# Single and paired edits in a nanobody against a Pseudonocardia DsrE family protein

Target, a DsrE family protein from Pseudonocardia: MSSDRPVRVVVQHDTIDRDAVRAVTNLLRALPGARVRLVLHGPAVLTSRADLTELDDLPPEAEVVACRTALRDRGIDPADLRPDVGTVPSGVAEVVQLQHDGWSYLRV

Starting nanobody (VHH): QVQLQESGGGLVQAGGSLRLSCAASGSIPSENPGGWYRQAPGKLRELVAAILTDDKTVYADSVKGRFTISRDNAKNTVYLQMNSLKAEDTAVYYCNAVDIEGSLRLPYWGQGTQVTVSS

Predicted structure:
């Protein structure tokens, strides 16, 4: 009998690259049915812009949010984000809150 | 409760055209950012086209000049006009839209509509 509670993983990423997409893809391949939330911090929020392609290959079941503070610090208007990217007020608070709620943590 | 419903998919010959519709119910205004994504067999989902709050549009390079995203705010609907269709456009197409609540931005997704382009 399979577990009724899926693995839940918060993935923290703060660099401008495709490493988070690769890691989330490998994670979901290894743990089918896991719930994954990718939290973009610092410079990584640049990849959330609609005119960029670094997130194109993100698995559709992954949820992605950008830190609003990091967007503001970099002059990125949330209106210019990809429609598949959400935002939260504070990325660090999101990571802490999810761990408090029982999510596993992975830094990539 | 927000619901997005795609329609307009189907089977079409190469060189043909389709228009996809994404109708939103609930409280999400169509003026909020929305987009069309596609997932072909054996591939991951990619952004095809997005329409942003200020009506700026973004297109994947593979569809520029052939696809046009638009919206009709009176009908709370976003459209994707797909012309000059090619076999590589075969995919499930998903629409999304965002709900914006203060500092939170929450993406919502439709269930997908199949587009199949025959040669």
């Amino acid at each position: 009998m399979s577990s009724d509670r899926p693995v839940r993983v918060v993935v923290q990423h703060d660099t401008i690259d495709r490493d988070a997409v690769r890691a989330v893809t490998n994670l979901l391949r290894a743990l089918p049915g896991a719930r994954v939330r990718l939290v973009l911090h610092g410079p990584a929020v640049l990849t959330s812009r609609a005119d960029l392609t670094e997130l194109d290959d993100l698995p559709p079941e992954a949820e992605v949010v950008a830190c609003r503070t990091a967007l503001r610090d970099r002059g990125i208007d949330p209106a210019d984000l990809r429609p598949d990217v959400g935002t939260v007020p504070s990325g660090v608070a999101e990571v802490v809150q999810l761990q408090h709620d029982g999510w596993s943590y992975l830094r990539v | 409760q927000v619901q997005l419903q795609e329609s307009g998919g189907g089977l079409v010959q190469a060189g043909g055209s389709l228009r996809l519709s994404c109708a939103a119910s609930g409280s999400i205004p169509s003026e909020n950012p929305g987009g069309w994504y596609r997932q072909a067999p054996g591939k991951l989902r990619e952004l095809v086209a997005a329409i942003l709050t200020d009506d700026k549009t973004v297109y994947a390079d593979s569809v520029k000049g052939r696809f046009t995203i638009s919206r009709d705010n009176a009908k709370n609907t976003v459209y994707l006009q797909m012309n000059s269709l090619k076999a590589e456009d075969t995919a499930v197409y998903y629409c999304n839209a965002v709900d914006i609540e203060g500092s939170l931005r929450l993406p919502y997704w439709g269930q997908g509509t199949q587009v199949t382009v025959s040669s």

The site centers on a target loop, Pro78 to Val85, and the strand that follows it, Gly86 to Val88. Other loops and helices border it. The nanobody's CDR3 lies along the strand, CDR2 meets target Ala50 and Asp80, and framework residues Tyr37 and Trp109 rest on target Asp84. Each chain is numbered sequentially, without an antibody numbering scheme.

All structures and binding outcomes described here are computed, not measured. Each variant is built on the current lead, initially the starting nanobody, and compared with it.

## 1. R105Q

Binder Arg105, in CDR3, hydrogen-bonds to the backbone of target Pro78, Leu81, Arg82 and Val85, and pairs its own backbone with target Thr87. Replacing it with glutamine is computed to be unfavorable, and the lead is unchanged.

Gln105 keeps the pairing and hydrogen-bonds to Thr87, but the bonds to the loop disappear. Binder Ser103 and Pro107 also lose contacts with the strand, while binder Thr53 gains packing on target Ala79. Glutamine probably lacks the reach and the array of donors that let arginine engage the loop's carbonyls.

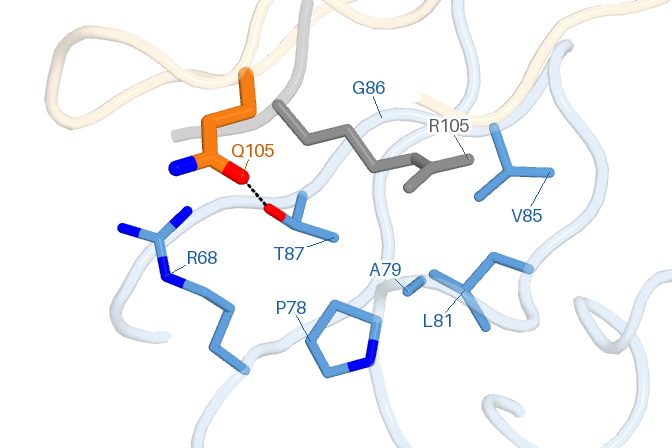
R105Q, with the old side chain in gray, the new one in orange, and target residues including Pro78, Leu81, Val85 and Thr87 in blue. The close-ups each come from a single predicted structure, whose polar contacts are dashed; only those that persist from model to model count as bonds in the text.

## 2. L104V and P107T

In CDR3, binder Leu104 packs against target Val88, and binder Pro107 lies over target Asp84, Val85 and Gly86. Changing both is computed to be strongly unfavorable, so neither edit is kept.

The variant has no reliably predicted binding pose. Valine shortens one nonpolar contact and threonine removes a rigid ring from another, but their effects cannot be separated here.

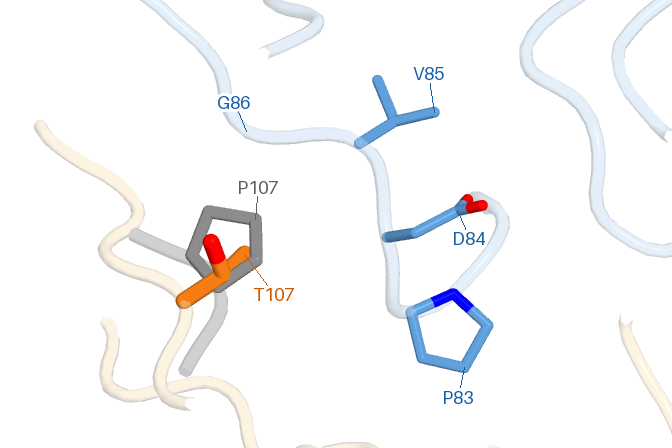
P107T beside target Asp84, Val85 and Gly86.

## 3. P33L

Binder Pro33, in CDR1, only grazes target Ala79 and Pro83. Leucine at this position is computed to be highly unfavorable and is dropped.

The prediction no longer settles on a binding mode. Since proline makes so little contact, the likelier cause is that leucine's bulk crowds the edge of the interface.

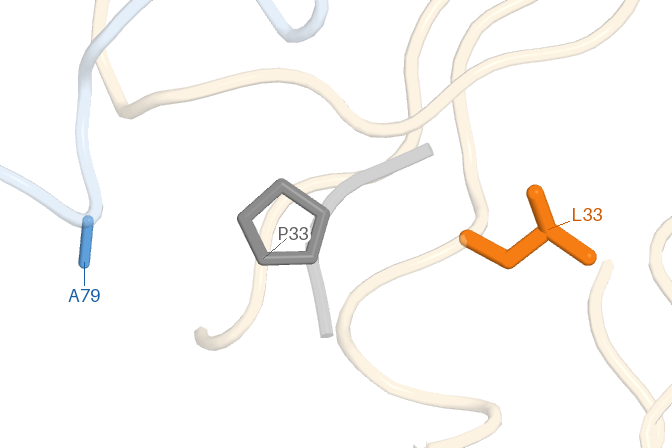
P33L near target Ala79, with the variant laid onto the earlier design's pose.

## 4. N96H and R105K

Binder Asn96, at the base of CDR3, packs on target Pro83 and hydrogen-bonds to its backbone, while binder Arg105 holds the surrounding loop. Together, the edits are computed to be very unfavorable, and the lead stands.

No dependable complex emerges. Lysine retains the charge but lacks arginine's broad, flat hydrogen-bonding group, and histidine is bulkier than asparagine. Either or both could be responsible.

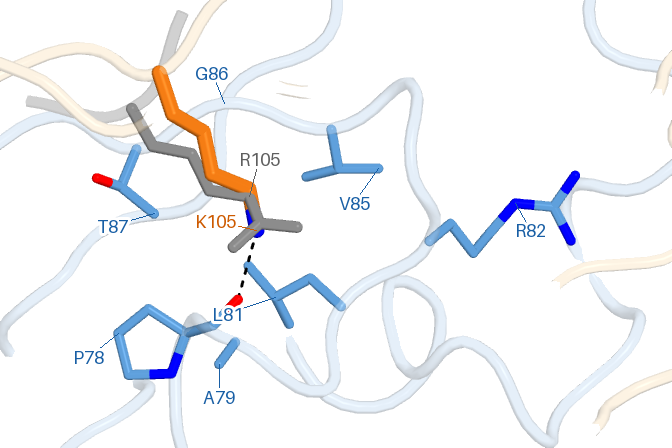
R105K with target Pro78, Leu81, Arg82 and Val85.

## 5. L52V and N96Y

Binder Leu52, in CDR2, rests against target Ala50 and Asp80, and binder Asn96 contacts target Pro83. This combination is computed to be strongly unfavorable and is set aside.

The nanobody's placement becomes uncertain. Valine may fall short of leucine's partners, and tyrosine may be too large beside Pro83, although the pair does not reveal which matters more.

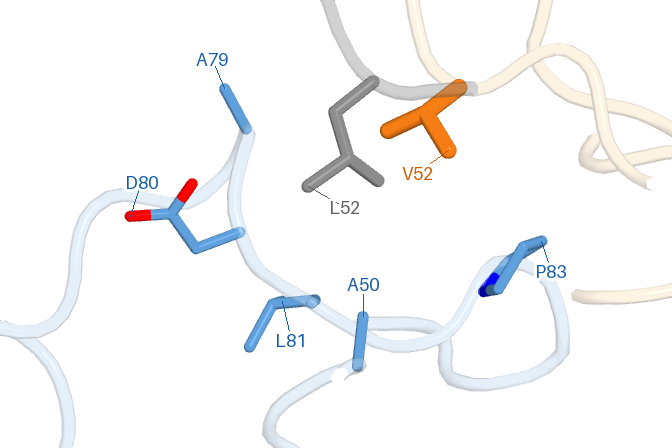
L52V near target Ala50 and Asp80.

## 6. N96F

Here binder Asn96 alone is changed, exchanging the amide that bonds to the target Pro83 backbone for an aromatic ring. The result is computed to be unfavorable by a wide margin, leaving the lead in place.

No pose is predicted with confidence. Aromatic rings often stack well on proline, but this one probably lacks room, and it cannot replace the hydrogen bond.

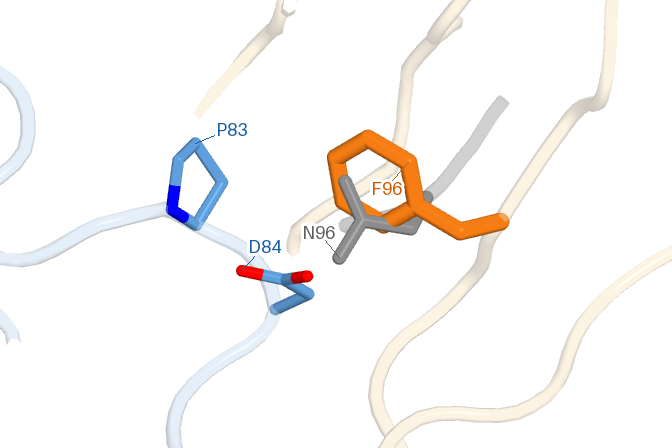
N96F next to target Pro83 and Asp84.

## 7. N96M

Methionine puts a flexible, nonpolar chain where binder Asn96 meets target Pro83. The edit is computed to be unfavorable, though less so than phenylalanine, and is not retained.

The binding geometry is again unresolved. Flexibility may ease the crowding without restoring the bond to the target backbone. The variants at this position together suggest a need for a compact polar side chain.

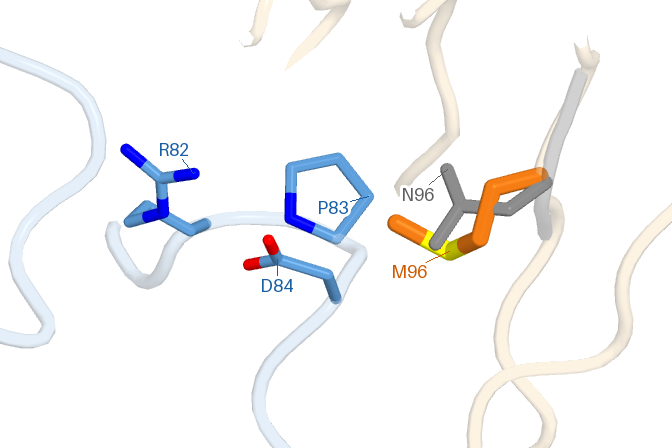
N96M near target Arg82, Pro83 and Asp84, with the variant superimposed on the earlier design's pose.

## 8. L52N

Binder Leu52, which packs on target Ala50 and Asp80, becomes a polar residue of similar size. This substitution is computed to be unfavorable, so leucine stays.

The modelled complex is too uncertain to assign new contacts. An amide is plausibly a poorer partner than leucine for the methyl group of target Ala50.

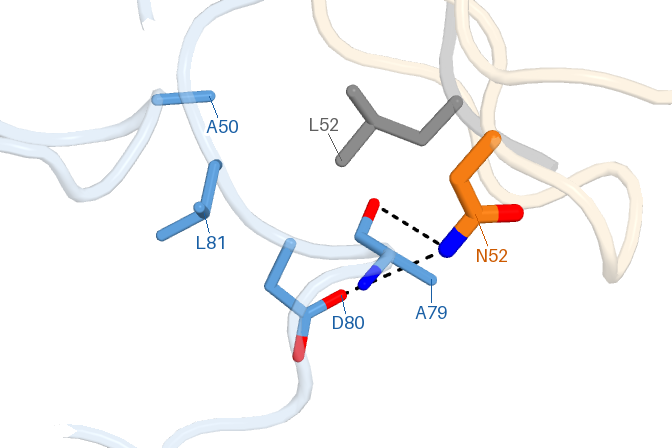
L52N with target Ala50, Ala79 and Asp80.

## 9. S103W

Binder Ser103, in CDR3, uses its backbone to hydrogen-bond with target Arg68 and Thr87, and also touches target Pro89. Tryptophan here is computed to be unfavorable and is not carried forward.

The variant lacks a well-defined pose. The large, rigid indole may fit poorly between Arg68 and Pro89, displacing the backbone that makes those bonds.

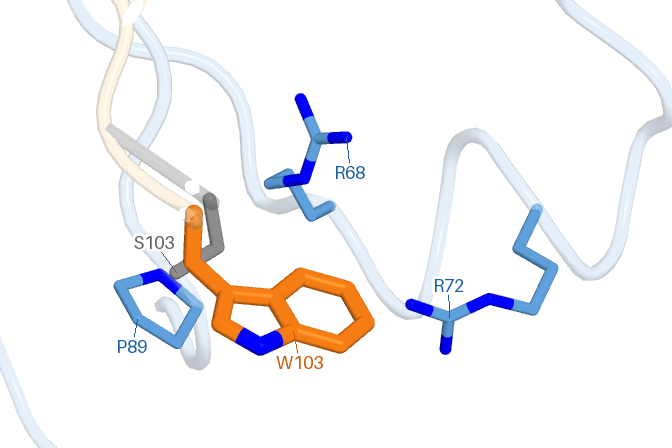
S103W among target Arg68, Arg72 and Pro89.

## 10. G35Y

Binder Gly35, in CDR1, makes only marginal contact with target Pro83. Introducing tyrosine is computed to be strongly unfavorable, and the lead remains the same.

No trustworthy arrangement of the two chains is found. The absence of a side chain probably leaves space for Pro83, which a tyrosine ring would obstruct.

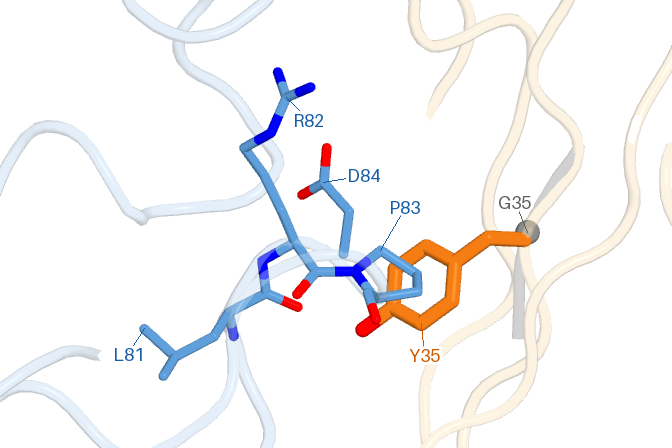
G35Y near target Pro83 and Asp84, with the variant placed on the earlier design's pose.

## 11. P107A

Binder Pro107 covers target Asp84, Val85 and Gly86, where the loop enters the strand. Trimming it to alanine is computed to be highly unfavorable, so proline is retained.

The predicted pose becomes unreliable. The ring likely supplies both packing surface and a restraint on CDR3. Its loss could also account for variant 2, leaving the effect of L104V unknown.

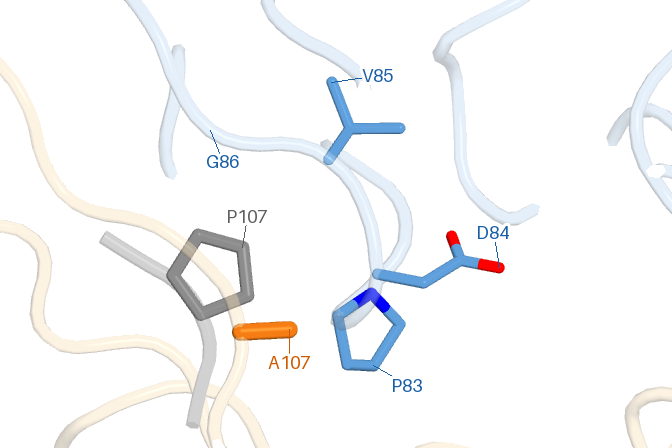
P107A against target Asp84, Val85 and Gly86.

## 12. G34R

Binder Gly34, in CDR1, lies at the fringe of contact with target Pro83. An arginine in its place is computed to be unfavorable and is discarded.

The prediction offers no firm pose to inspect. A long, charged side chain may be hard to accommodate here, whether against Pro83 or within the nanobody itself.

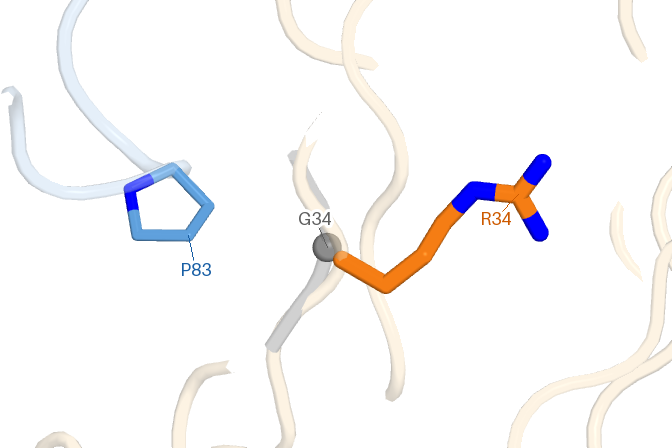
G34R beside target Pro83.

## 13. L52P and R105K

These edits alter the packing of binder Leu52 on target Ala50 and Asp80, and the bonds from binder Arg105 to the target loop. Their joint effect is computed to be very unfavorable, and neither enters the lead.

The complex is poorly determined. Proline may distort CDR2, and lysine is unlikely to reproduce arginine's bonding. Because R105K appears only in pairs, its own cost is unknown.

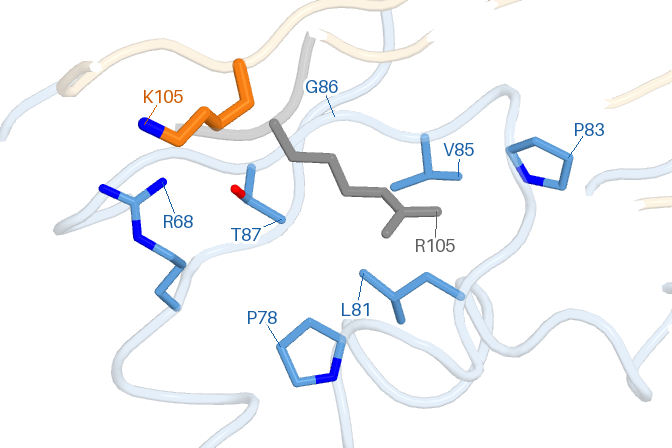
R105K near target Pro78, Leu81, Val85 and Thr87.

## 14. S103E

Binder Ser103 touches target Pro89 and bonds through its backbone to target Arg68 and Thr87. Glutamate at this position is computed to be favorable, and the variant becomes the current lead.

Glu103 preserves those contacts, adds packing on Arg68 and forms a salt bridge with target Arg72. Unlike tryptophan, a slender, flexible acid can apparently reach this basic patch on the helix without disturbing the backbone bonds.

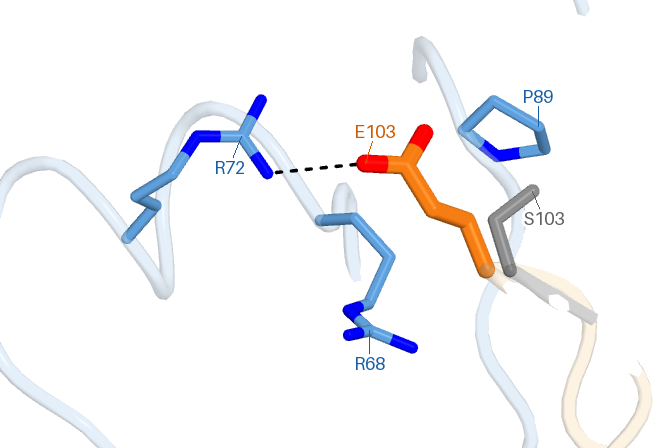
S103E with target Arg68, Arg72 and Pro89.

## 15. P33A

In the current lead, binder Pro33 just brushes target Ala79. The change to alanine is computed to be favorable and is carried forward with S103E.

Ala33 makes no persistent contact with the target, so direct interactions do not explain the gain. Considered alongside P33L, the result suggests that a small side chain suits this position, perhaps by letting CDR1 settle more easily.

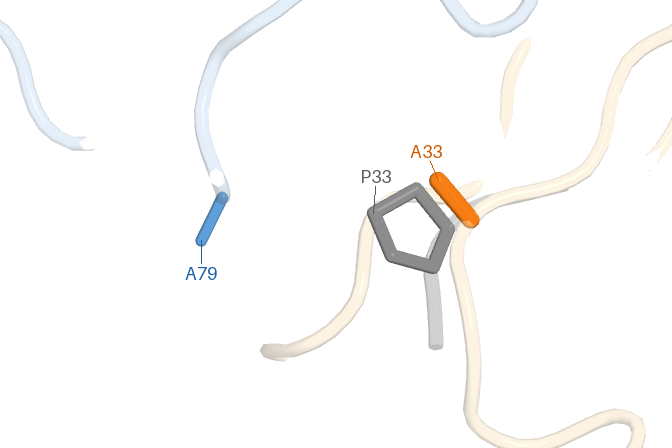
P33A near target Ala79.

## 16. V98G

Binder Val98, in CDR3, packs against target Pro83. Removing its side chain is computed to be strongly unfavorable, and the current lead keeps valine.

The nanobody no longer adopts a convincing pose. Glycine probably leaves a gap beside the Pro83 ring and may also loosen CDR3.

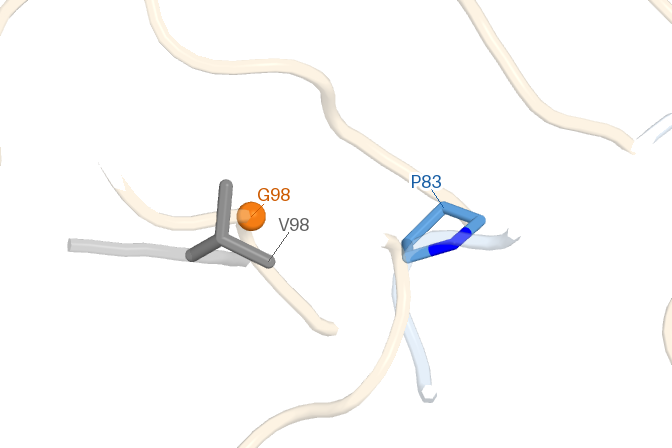
V98G beside target Pro83, with the variant overlaid on the earlier design's pose.

## 17. G34A and T53P

Binder Gly34 has only a faint contact with target Pro83, as does binder Thr53, in CDR2, with target Ala79. The pair of edits is computed to be strongly favorable, and both join the lead.

Pro53 now packs on Ala79, while Ala34 still only skims Pro83. Elsewhere, binder Leu47 gains a backbone hydrogen bond to target Asp56, and binder Glu46 packs against that aspartate despite their like charges. Binder Asp54 no longer sits close to the similarly charged target Asp80, and binder Arg105 loses its packing on target Leu81.

Both edits restrict backbone motion with little bulk, unlike G34R, and may help the nanobody seat itself. Neither is tested alone, so the gain belongs to the pair.

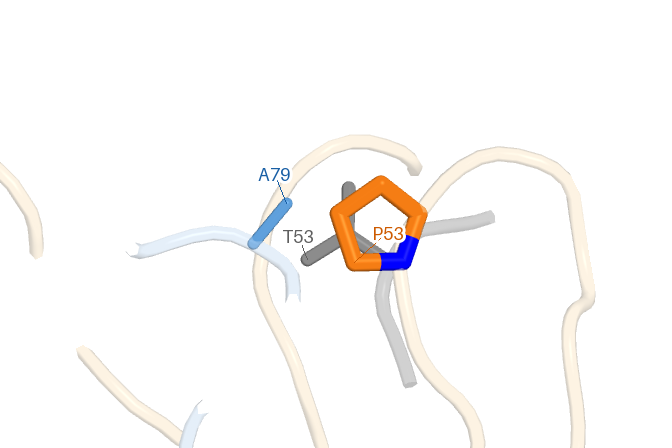
T53P against target Ala79.

## Final design and interface requirements

The best design carries P33A, G34A, T53P and S103E. Relative to the start, the combination is computed to be strongly favorable, and its interface is confidently predicted. In this model, binder Ala33 packs on target Pro83, and binder Lys56 forms a salt bridge with target Asp80.

Final nanobody: QVQLQESGGGLVQAGGSLRLSCAASGSIPSENAAGWYRQAPGKLRELVAAILPDDKTVYADSVKGRFTISRDNAKNTVYLQMNSLKAEDTAVYYCNAVDIEGELRLPYWGQGTQVTVSS

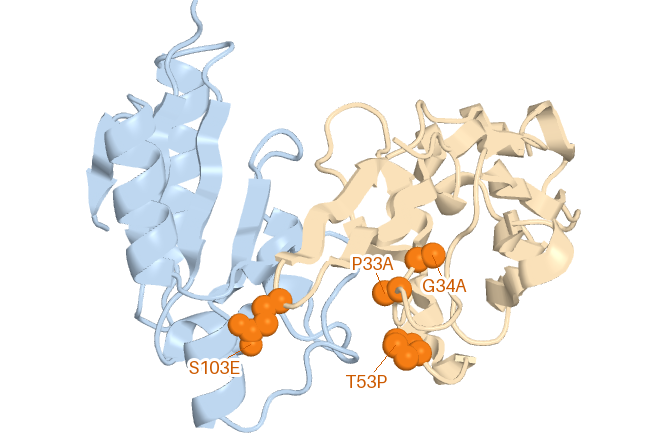
The whole final complex, with the target in pale blue, the binder in pale orange, and side chains that differ from the start as orange spheres.

The predictions favor a binder that bonds to the target loop's exposed backbone and fits closely around target Pro83. On the binder, this calls for arginine at 105 to engage the loop, a compact amide at 96, valine's nonpolar bulk at 98, and proline at 107 over the start of the strand. Leucine at 52 suits target Ala50, and a flexible acid at 103 complements target Arg68 and Arg72. Small residues are favored at binder positions 33 to 35, with Ala34 and Pro53 supported only as a pair. Binder Tyr37 and Trp109 contact target Asp84 in both the starting and final models, but their importance is untested.

The predictions disfavor large side chains at binder positions 33 to 35 and 96, tryptophan at 103, a polar replacement for Leu52, and shortening of Val98, Arg105 or Pro107.